# Mutating an antibody Fv against an ArsR-type protein

The target is an HTH arsR-type domain-containing protein from the Terrabacteria group.

Target sequence: MSKVTSVEFAKALADETRQKIMQACCCRGRAVNELVEEMGVSQPTVSHHLAILKEAGLVDVRHEGKQTFYTLNQSRMVACCGQLMVTFAPQEKATAAVSKVVA

Starting Fv, numbered sequentially along each chain: VH: EVQLVQSGAEVKEPGSSVKVSCKASGGTFKLYTISWVRQAPGQGLEWMGVIFLLNGGANYAQKFQGRVTITADESTTTVYMELSSLRSDDTALYYCARRSLLADVPELRSLLKHPWGQGTLVTVSS VL: AIRMTQSPSSLSASVGDRVTITCRASQSIRDDLNWYQQKPGKAPKVLIYGASYLQSGVPSRFSGSGSGTDFTLTISRLQPEDFATYYCQQTFSDFWSFGGGTKVEIK

Predicted complex (target, then binder):
């Protein structure tokens, strides 16, 4: 079973800077210095947000040489969103949309 | 029924490239990922990379970064893996494997299928 | 990358034996671990997903346990058709990794 609860997922999403970091990490690995430059906030702030995302299982961490790269875990994101839909929109229409993925 | 059908075996010379196809039938194309996994003779499974069909993004294993490209054609529901600068130790059986983006949703897990293609043998002459 | 260390690399057992295969992750992967069976000339087939959930159609003699870093696949009464190579796989990350495999030979 997934170890990320809907509450843990919601807490991970509840920050505008953290959401921007998630978007920046969507489609390729990002080093901390790239995110600092793009977000316009301090390195300790970026590192703090990345730690929250890592703890929630929402980013994949890779070490390449001396740099650390972060990539959004898209599978976890979609699974967490699907869990919220099942929990809060249990109507047949919403369930049917989610169920198409499993066919 | 969901099926992944791969292109046929290939014999290649060192230094050349190979492009293997994986045609997916059944199910909703965009809500899946397709991974490529290879297996050299007598060896274990080695993950090469993944494509997210929702947005076309791809992640590659560090070992293959720079040599592998994974792409998709939505109109034909086909995924391609291209491996360049071939060497003899690239001789392997290459599999595509599908995973649902909702694989970790508990209510859906029992309904999920985890199809693999039949494999494509790529032989790099020595 | 998350390294998966699988042991043993091979084993021989008799029909009816209890067989245990272990897999250790280099970091916590929670319960995001699959077990596969691969017979010669065939694509891998999933047996266990989410560390302990039996895939539909797989005999109940197969079971999985563990979470975090240490995982176990157990075959309670080995059958002749269980001759195969078994792999663990983590899916905690979108960058998959497999264990090195365990070849099970029937005496």
């Amino acid at each position: 079973m997934s170890k990320v609860t809907s509450v843990e997922f919601a807490k991970a999403l509840a920050d505008e800077t953290r959401q921007k970091i998630m978007q920046a990490c969507c489609c390729r690995g990002r080093a901390v210095n790239e995110l600092v430059e793009e977000m316009g906030v301090s390195q300790p702030t970026v590192s703090h947000h990345l730690a929250i995302l890592k703890e929630a299982g929402l980013v994949d961490v890779r070490h390449e040489g001396k740099q650390t790269f972060y990539t959004l875990n898209q599978s976890r994101m979609v699974a967490c969103c699907g869990q919220l839909m099942v929990t809060f929109a249990p109507q047949e229409k919403a369930t049917a949309a989610v169920s198409k993925v499993v066919a | 029924e969901v099926q992944l059908v791969q292109s046929g075996a290939e014999v290649k010379e060192p230094g050349s490239s190979v492009k293997v196809s994986c045609k997916a039938s059944g199910g909703t194309f965009k809500l899946y990922t397709i991974s490529w996994v290879r297996q050299a003779p007598g060896q274990g499974l080695e993950w090469m990379g993944v494509i997210f069909l929702l947005n076309g993004g791809a992640n590659y294993a560090q070992k293959f970064q720079g040599r592998v490209t994974i792409t998709a054609d939505e109109s034909t529901t086909t995924v391609y893996m291209e491996l360049s600068s071939l060497r003899s130790d690239d001789t392997a059986l290459y599999y595509c494997a599908r995973r649902s983006l909702l694989a970790d949703v508990p209510e859906l897990r029992s309904l999920l299928k985890h199809p693999w293609g039949q494999g494509t043998l790529v032989t790099v002459s020595s | 990358a998350i390294r998966m260390t699988q042991s043993p690399s091979s084993l021989s057992a008799s029909v009816g034996d209890r067989v245990t295969i272990t897999c250790r992750a280099s970091q916590s992967i929670r319960d995001d671990l699959n077990w596969y069976q691969q017979k010669p000339g065939k694509a891998p087939k999933v047996l266990i997903y989410g560390a302990s959930y039996l895939q539909s159609g797989v005999p109940s003699r197969f079971s999985g346990s563990g979470s975090g870093t240490d995982f176990t696949l157990t075959i309670s009464r080995l059958q002749p058709e269980d001759f195969a190579t078994y792999y663990c796989q983590q899916t905690f990350s979108d960058f998959w990794s497999f264990g090195g495999g365990t070849k099970v030979e029937i005496k």

All structures and binding effects described here are computed predictions, with no experimental measurement behind them.

## The heavy-chain loops and the target's helices

Trial 1, VH D104G + VL Y53R, is predicted to be advantageous. VH D104, in CDR-H3, gives up a salt bridge with target R76, and the glycine only grazes target M1 and A79. VL position 53, in CDR-L2, makes no lasting contact as either residue. Nearby, VH P106 now rests against target K3 and VL D32 gains a hydrogen bond to target S2, although VL R30 comes close to the like-charged target R76. A better fit around the target's N-terminus may explain the gain, but neither mutation can be credited alone. This variant becomes the parent sequence, the best design so far, on which further mutations are made.

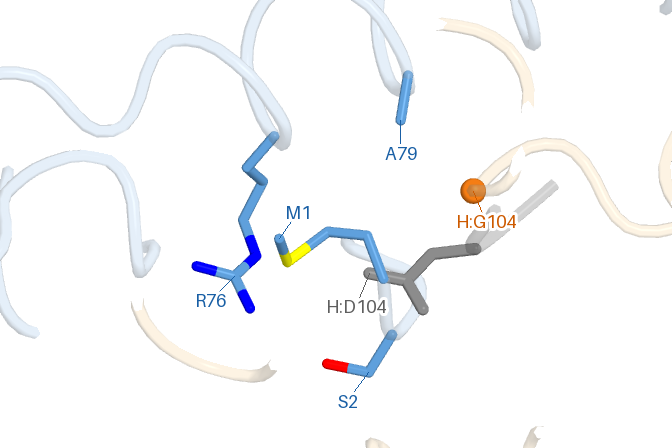
VH D104G beside target M1, S2, R76 and A79, with the old side chain in gray, the new one in orange and target residues in blue. Dashes in these pictures mark polar contacts in a single prediction; the description keeps to bonds found in a majority of the models.

In trial 2, VH F52R + VH L108I is predicted to be severely damaging. In the parent, VH F52 of CDR-H2 lies against target Q74, and VH L108 of CDR-H3 against target V98. The variant has no reliably modelled binding mode, so its contacts are unknown. Replacing an aromatic surface with a charge could be costly, as could reshaping the leucine. Both mutations are dropped.

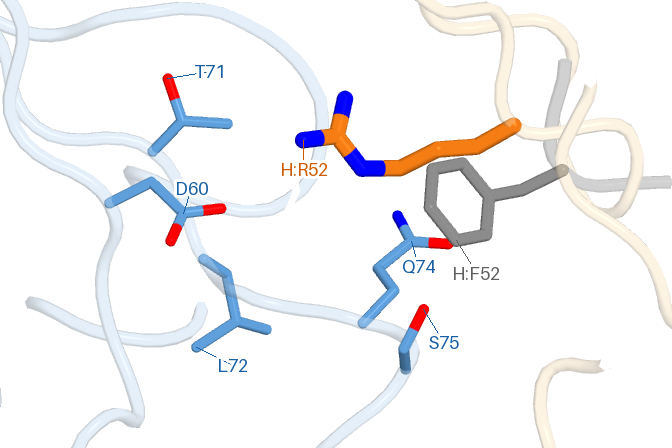
VH F52R with target D60, T71, L72, Q74 and S75.

Trial 3, VH T28E + VH Y32K, underperforms badly in silico. Of these CDR-H1 residues, T28 hydrogen-bonds to the backbone of target V101 in the parent, while Y32 brushes target V102. Long charged side chains may suit this valine-rich stretch poorly, but the new complex is too uncertain to confirm that. The parent sequence stays.

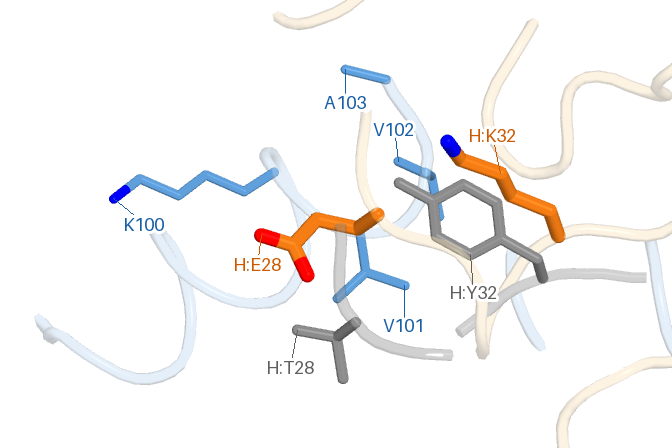
VH T28E + VH Y32K near target K100, V101, V102 and A103.

VH T28D + VH P106R, in trial 4, is predicted to be tolerated, with essentially no change. VH D28 keeps only a faint contact with target V101 in place of the hydrogen bond. VH position 106 exchanges packing against target K3 for a hydrogen bond from its backbone to target Q83. VH E107 also bonds to that glutamine, while VH L108 leaves target V98. Gains and losses appear to cancel, and the mutations are not kept.

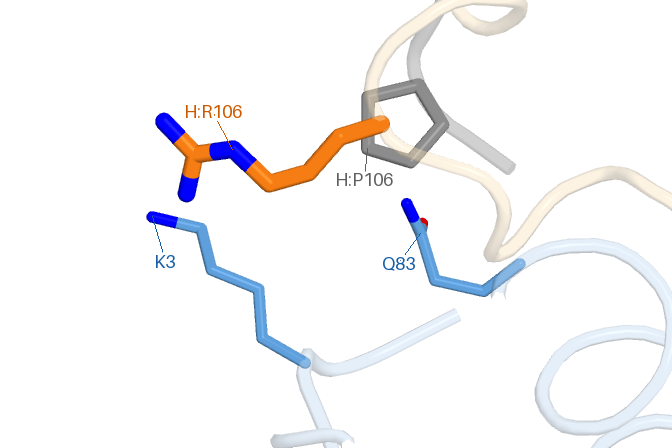
VH P106R with target K3 and Q83.

## CDR-L1 and the surrounding heavy-chain contacts

With VH R99K + VL R30Y in trial 5, the modelled interface deteriorates sharply. In the parent, VH R99 of CDR-H3 just reaches target M1, and VL R30 of CDR-L1 lies against target S2, close to target R76. Removing that pairing of positive charges might look helpful, yet the variant cannot be placed on the target with confidence. The old contacts do not explain why, and the parent stands.

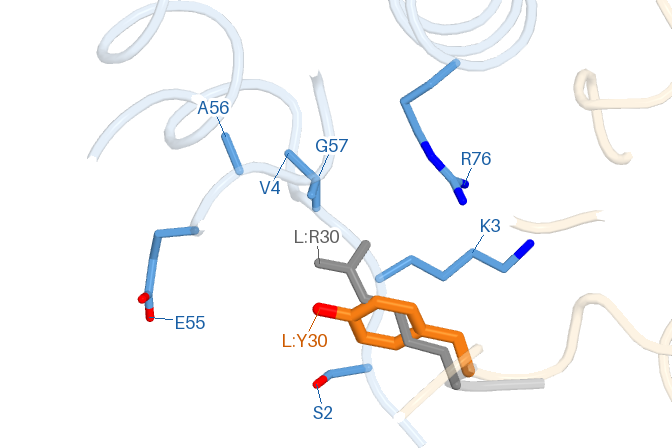
VL R30Y with target S2, K3, V4, E55, A56, G57 and R76.

The trial 6 variant, VH T28L + VH P106N, is predicted to bind far more weakly and is discarded. Leucine lacks the hydroxyl that threonine offers the backbone of target V101, and asparagine replaces the rigid ring resting on target K3. No dependable complex emerges. Since both positions accept other residues in trial 4, the problem probably lies with one or both of these particular replacements.

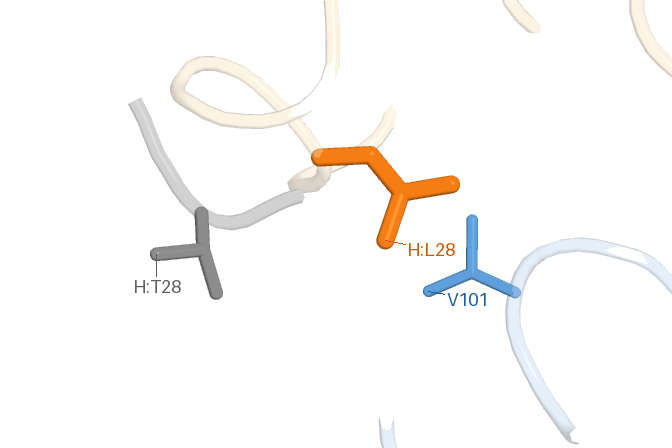
VH T28L beside target V101.

Trial 7, VH S110P + VL D32Y, outperforms the parent sequence in silico. VL D32 has hydrogen bonds with target M1 and S2 and a salt bridge with target R76. The tyrosine instead lies against target K3 and R76 and hydrogen-bonds to the backbone of target V4. An aromatic ring can cover the long aliphatic stems of lysine and arginine, which may be its advantage here. VL R30 also escapes target R76, contacting target V4 and forming a salt bridge with target E8, while VH T28 loses its bond to target V101. VH position 110 has no persistent contact before or after, though proline could help by stiffening CDR-H3. Both mutations are carried forward.

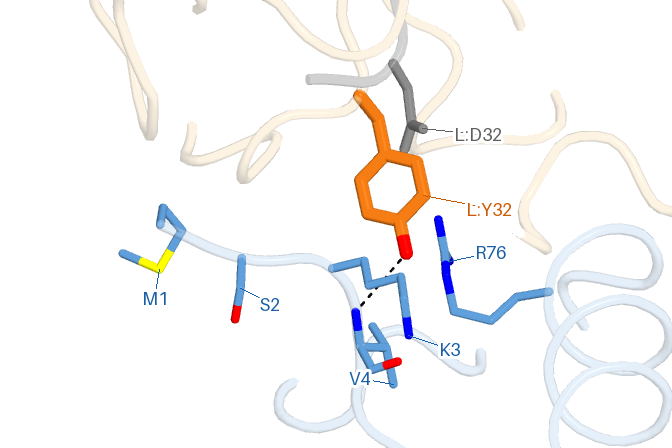
VL D32Y among target M1, S2, K3, V4 and R76.

In trial 8, VH T33S + VH G57S + VH L112V is predicted to be damaging. VH S57, in CDR-H2, adds packing against target C27 and a hydrogen bond to target Q74, where glycine has no steady contact. In CDR-H3, however, the shorter VH V112 loses touch with target V102. VH position 33 stays off the target, so any effect there is presumably indirect. The added contacts are not enough in this combination, and the parent is retained.

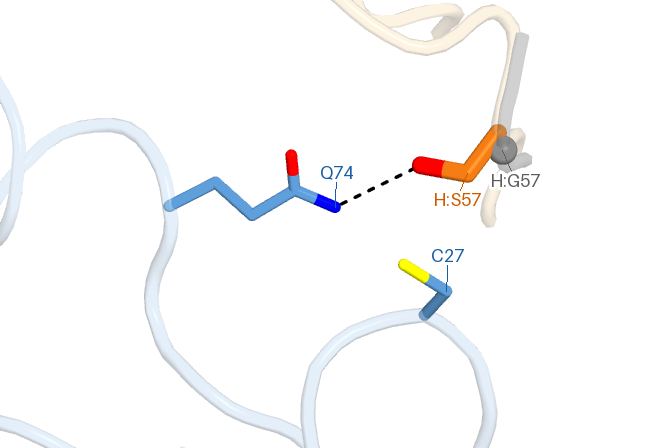
VH G57S with target C27 and Q74.

Trial 9, VL R30Y + VL Y32D, underperforms in silico. VL Y30 still lies along the target's N-terminus but lacks arginine's salt bridge with target E8 and its hydrogen bond to the backbone of target E55. VL D32 forms salt bridges with target K3 and R76, giving up the ring packing and the bond to target V4. VH P106 also leaves target K3. The new charge pairs apparently fail to repay these losses, so VL R30 and Y32 remain.

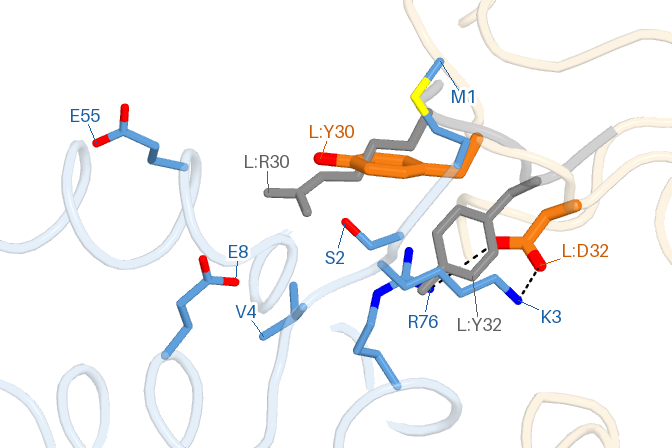
VL R30Y + VL Y32D with target M1, S2, K3, V4, E8, E55 and R76.

## From CDR-H1 and CDR-H2 to the face of CDR-H3

For VH Y32L + VH N59L, in trial 10, the modelled interface deteriorates greatly. In the current parent, VH Y32 hydrogen-bonds to the backbone of target V101 and V102, while VH N59 of CDR-H2 only skims target T71. A leucine side chain cannot make such bonds, which is a plausible cause, but the variant's placement is unreliable and neither mutation is isolated. Neither is kept.

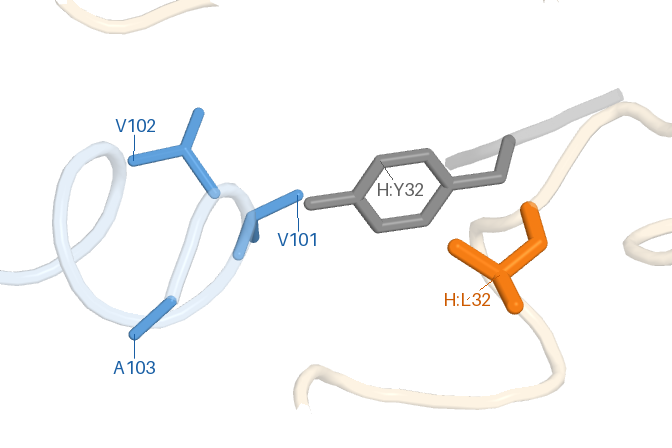
VH Y32L near target V101, V102 and A103, with the variant superimposed on the parent's pose.

The trial 11 variant, VH G57S + VH G104D + VH L112V, is predicted to bind more tightly. VH S57 again engages target C27 and Q74, and this time VH V112 holds the contact with target V102. The restored VH D104 forms a salt bridge with target K3, whereas its partner in the starting design is target R76. VL D31 also pairs with target K3, VH P106 moves off that lysine, and VL Y32 gains a hydrogen bond to target R76.

Trial 8 shares two of these mutations and the same parent, so the difference lies in adding VH D104, keeping VH T33, or both. Read alongside trial 1, this suggests that the value of the aspartate depends on its surroundings. All three mutations enter the parent sequence.

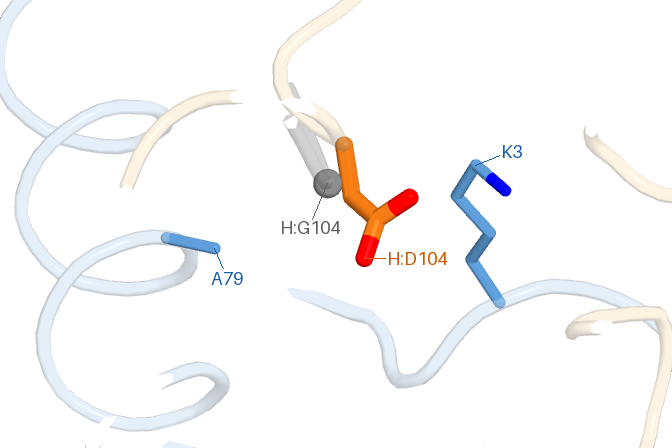
VH G104D with target K3 and A79.

Trial 12, VH N55S + VH L108W, is predicted to be strongly damaging. VH S55, in CDR-H2, preserves a hydrogen bond to target Q74. VH W108 keeps leucine's contacts with target V86 and V98, extends to target G82, S99 and V102, and hydrogen-bonds to that serine. These contacts do not account for the outcome, although the bulky indole might strain the fit against the helices. The parent is unchanged.

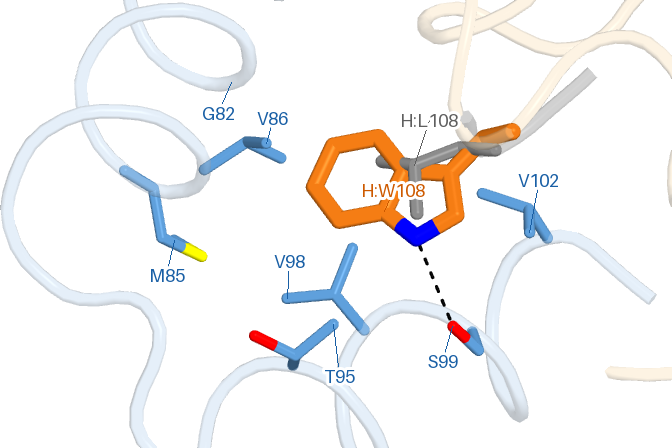
VH L108W with target G82, M85, V86, T95, V98, S99 and V102.

In trial 13, VH L31F + VH L108V performs about as well as the parent in silico. VH F31, in CDR-H1, turns a marginal contact with target V101 into packing, and VH Y32 gains a bond to that valine's backbone. VH V108 shifts from target V86 and V98 to target V102. Meanwhile, VH D104 loses its salt bridge with target K3, and VH V105 leaves target G82. The exchange seems roughly even and is not adopted.

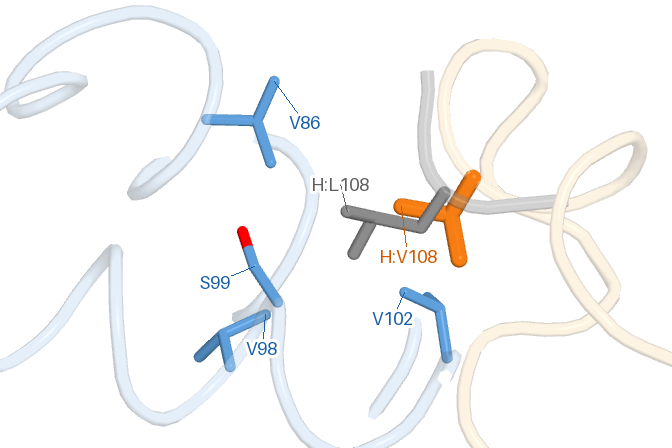
VH L108V with target V86, V98, S99 and V102.

## CDR-L3 near target D60 and N73

VH L31Y + VL F92Q, the trial 14 variant, is predicted to bind more weakly. VH Y31 settles against target V101, much as phenylalanine does. VL Q92 retains its backbone hydrogen bonds to target N73 and R76 but loses the ring's packing against target G57 and R76. That arginine gains a salt bridge with VH D104 and a bond to the VL T91 backbone, while losing its bond to VL Y32. VH L101 also leaves target S75, and VL S67 no longer packs against target M1. Lost aromatic packing is a plausible, unproven cause, and both mutations are dropped.

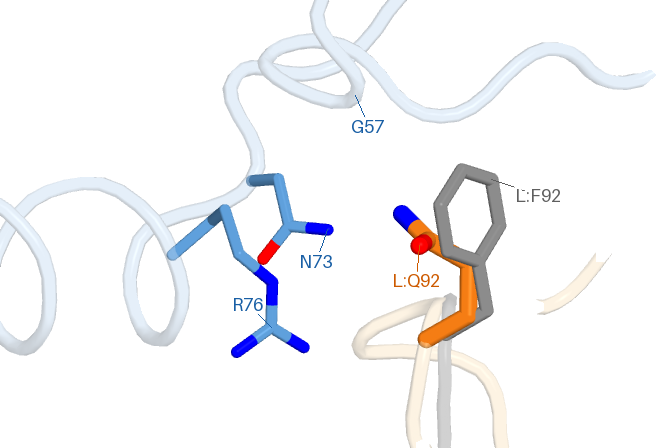
VL F92Q with target G57, N73 and R76.

Trial 15, VH S100V + VL S93A, underperforms by a wide margin in silico and yields no trustworthy complex. Alanine removes the hydroxyl through which VL S93 bonds to target D60. VH S100 has no stable target contact, but a branched valine could distort CDR-H3. Either change may be responsible, and the parent stays.

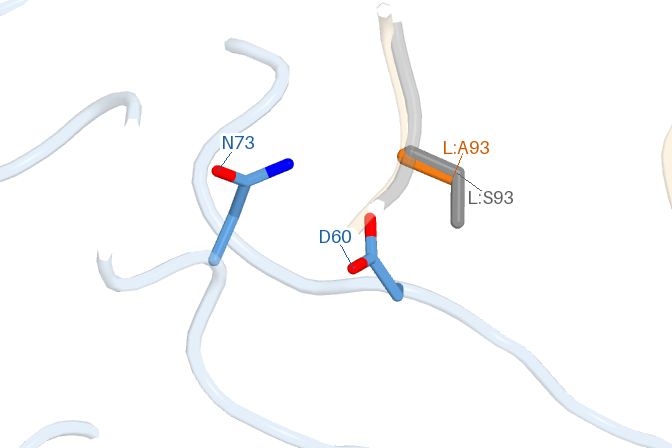
VL S93A near target D60 and N73, with the variant superimposed on the parent's pose.

## The interface as a whole

The best design comes from trial 11 and is predicted to bind far more tightly than the starting Fv, with a confidently modelled interface. It carries VH G57S + VH S110P + VH L112V + VL D32Y + VL Y53R, with VH position 104 back at aspartate.

Final sequence: VH: EVQLVQSGAEVKEPGSSVKVSCKASGGTFKLYTISWVRQAPGQGLEWMGVIFLLNGSANYAQKFQGRVTITADESTTTVYMELSSLRSDDTALYYCARRSLLADVPELRPLVKHPWGQGTLVTVSS VL: AIRMTQSPSSLSASVGDRVTITCRASQSIRDYLNWYQQKPGKAPKVLIYGASRLQSGVPSRFSGSGSGTDFTLTISRLQPEDFATYYCQQTFSDFWSFGGGTKVEIK

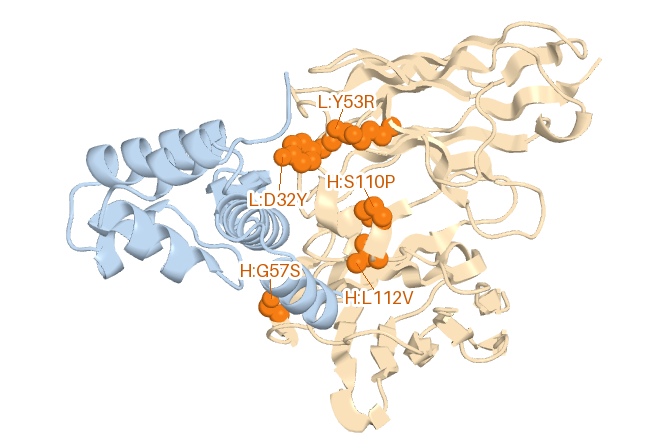
The whole final complex, with the target in pale blue, the binder in pale orange and side chains that differ from the start as orange spheres.

The predictions favor a mix of charge pairing and aromatic packing at the target's N-terminus: VL R30 opposite target E8, VL D31 and VH D104 around target K3, and VL Y32 against target K3 and R76. Along the target's helices, from V78 to V102, they favor medium-sized aliphatic side chains at VH positions 101, 102, 105, 108, 111 and 112, with VH Y32 bonding to the backbone of target V102. Target Q74 is met by aromatic VH F52 and polar VH N55 and S57. The region around target D60 and N73 is held by CDR-L3, with aromatic VL F92 and F95 flanking the hydrogen-bonding S93 and D94.

Because every mutation is tested in combination, the cautions are provisional. The predictions disfavor variants that remove the ring at VH 32, VH 52, VL 32 or VL 92, replace VL R30 with tyrosine, take the hydroxyl from VL S93, or put tryptophan at VH 108. Extra contacts alone do not ensure tighter predicted binding.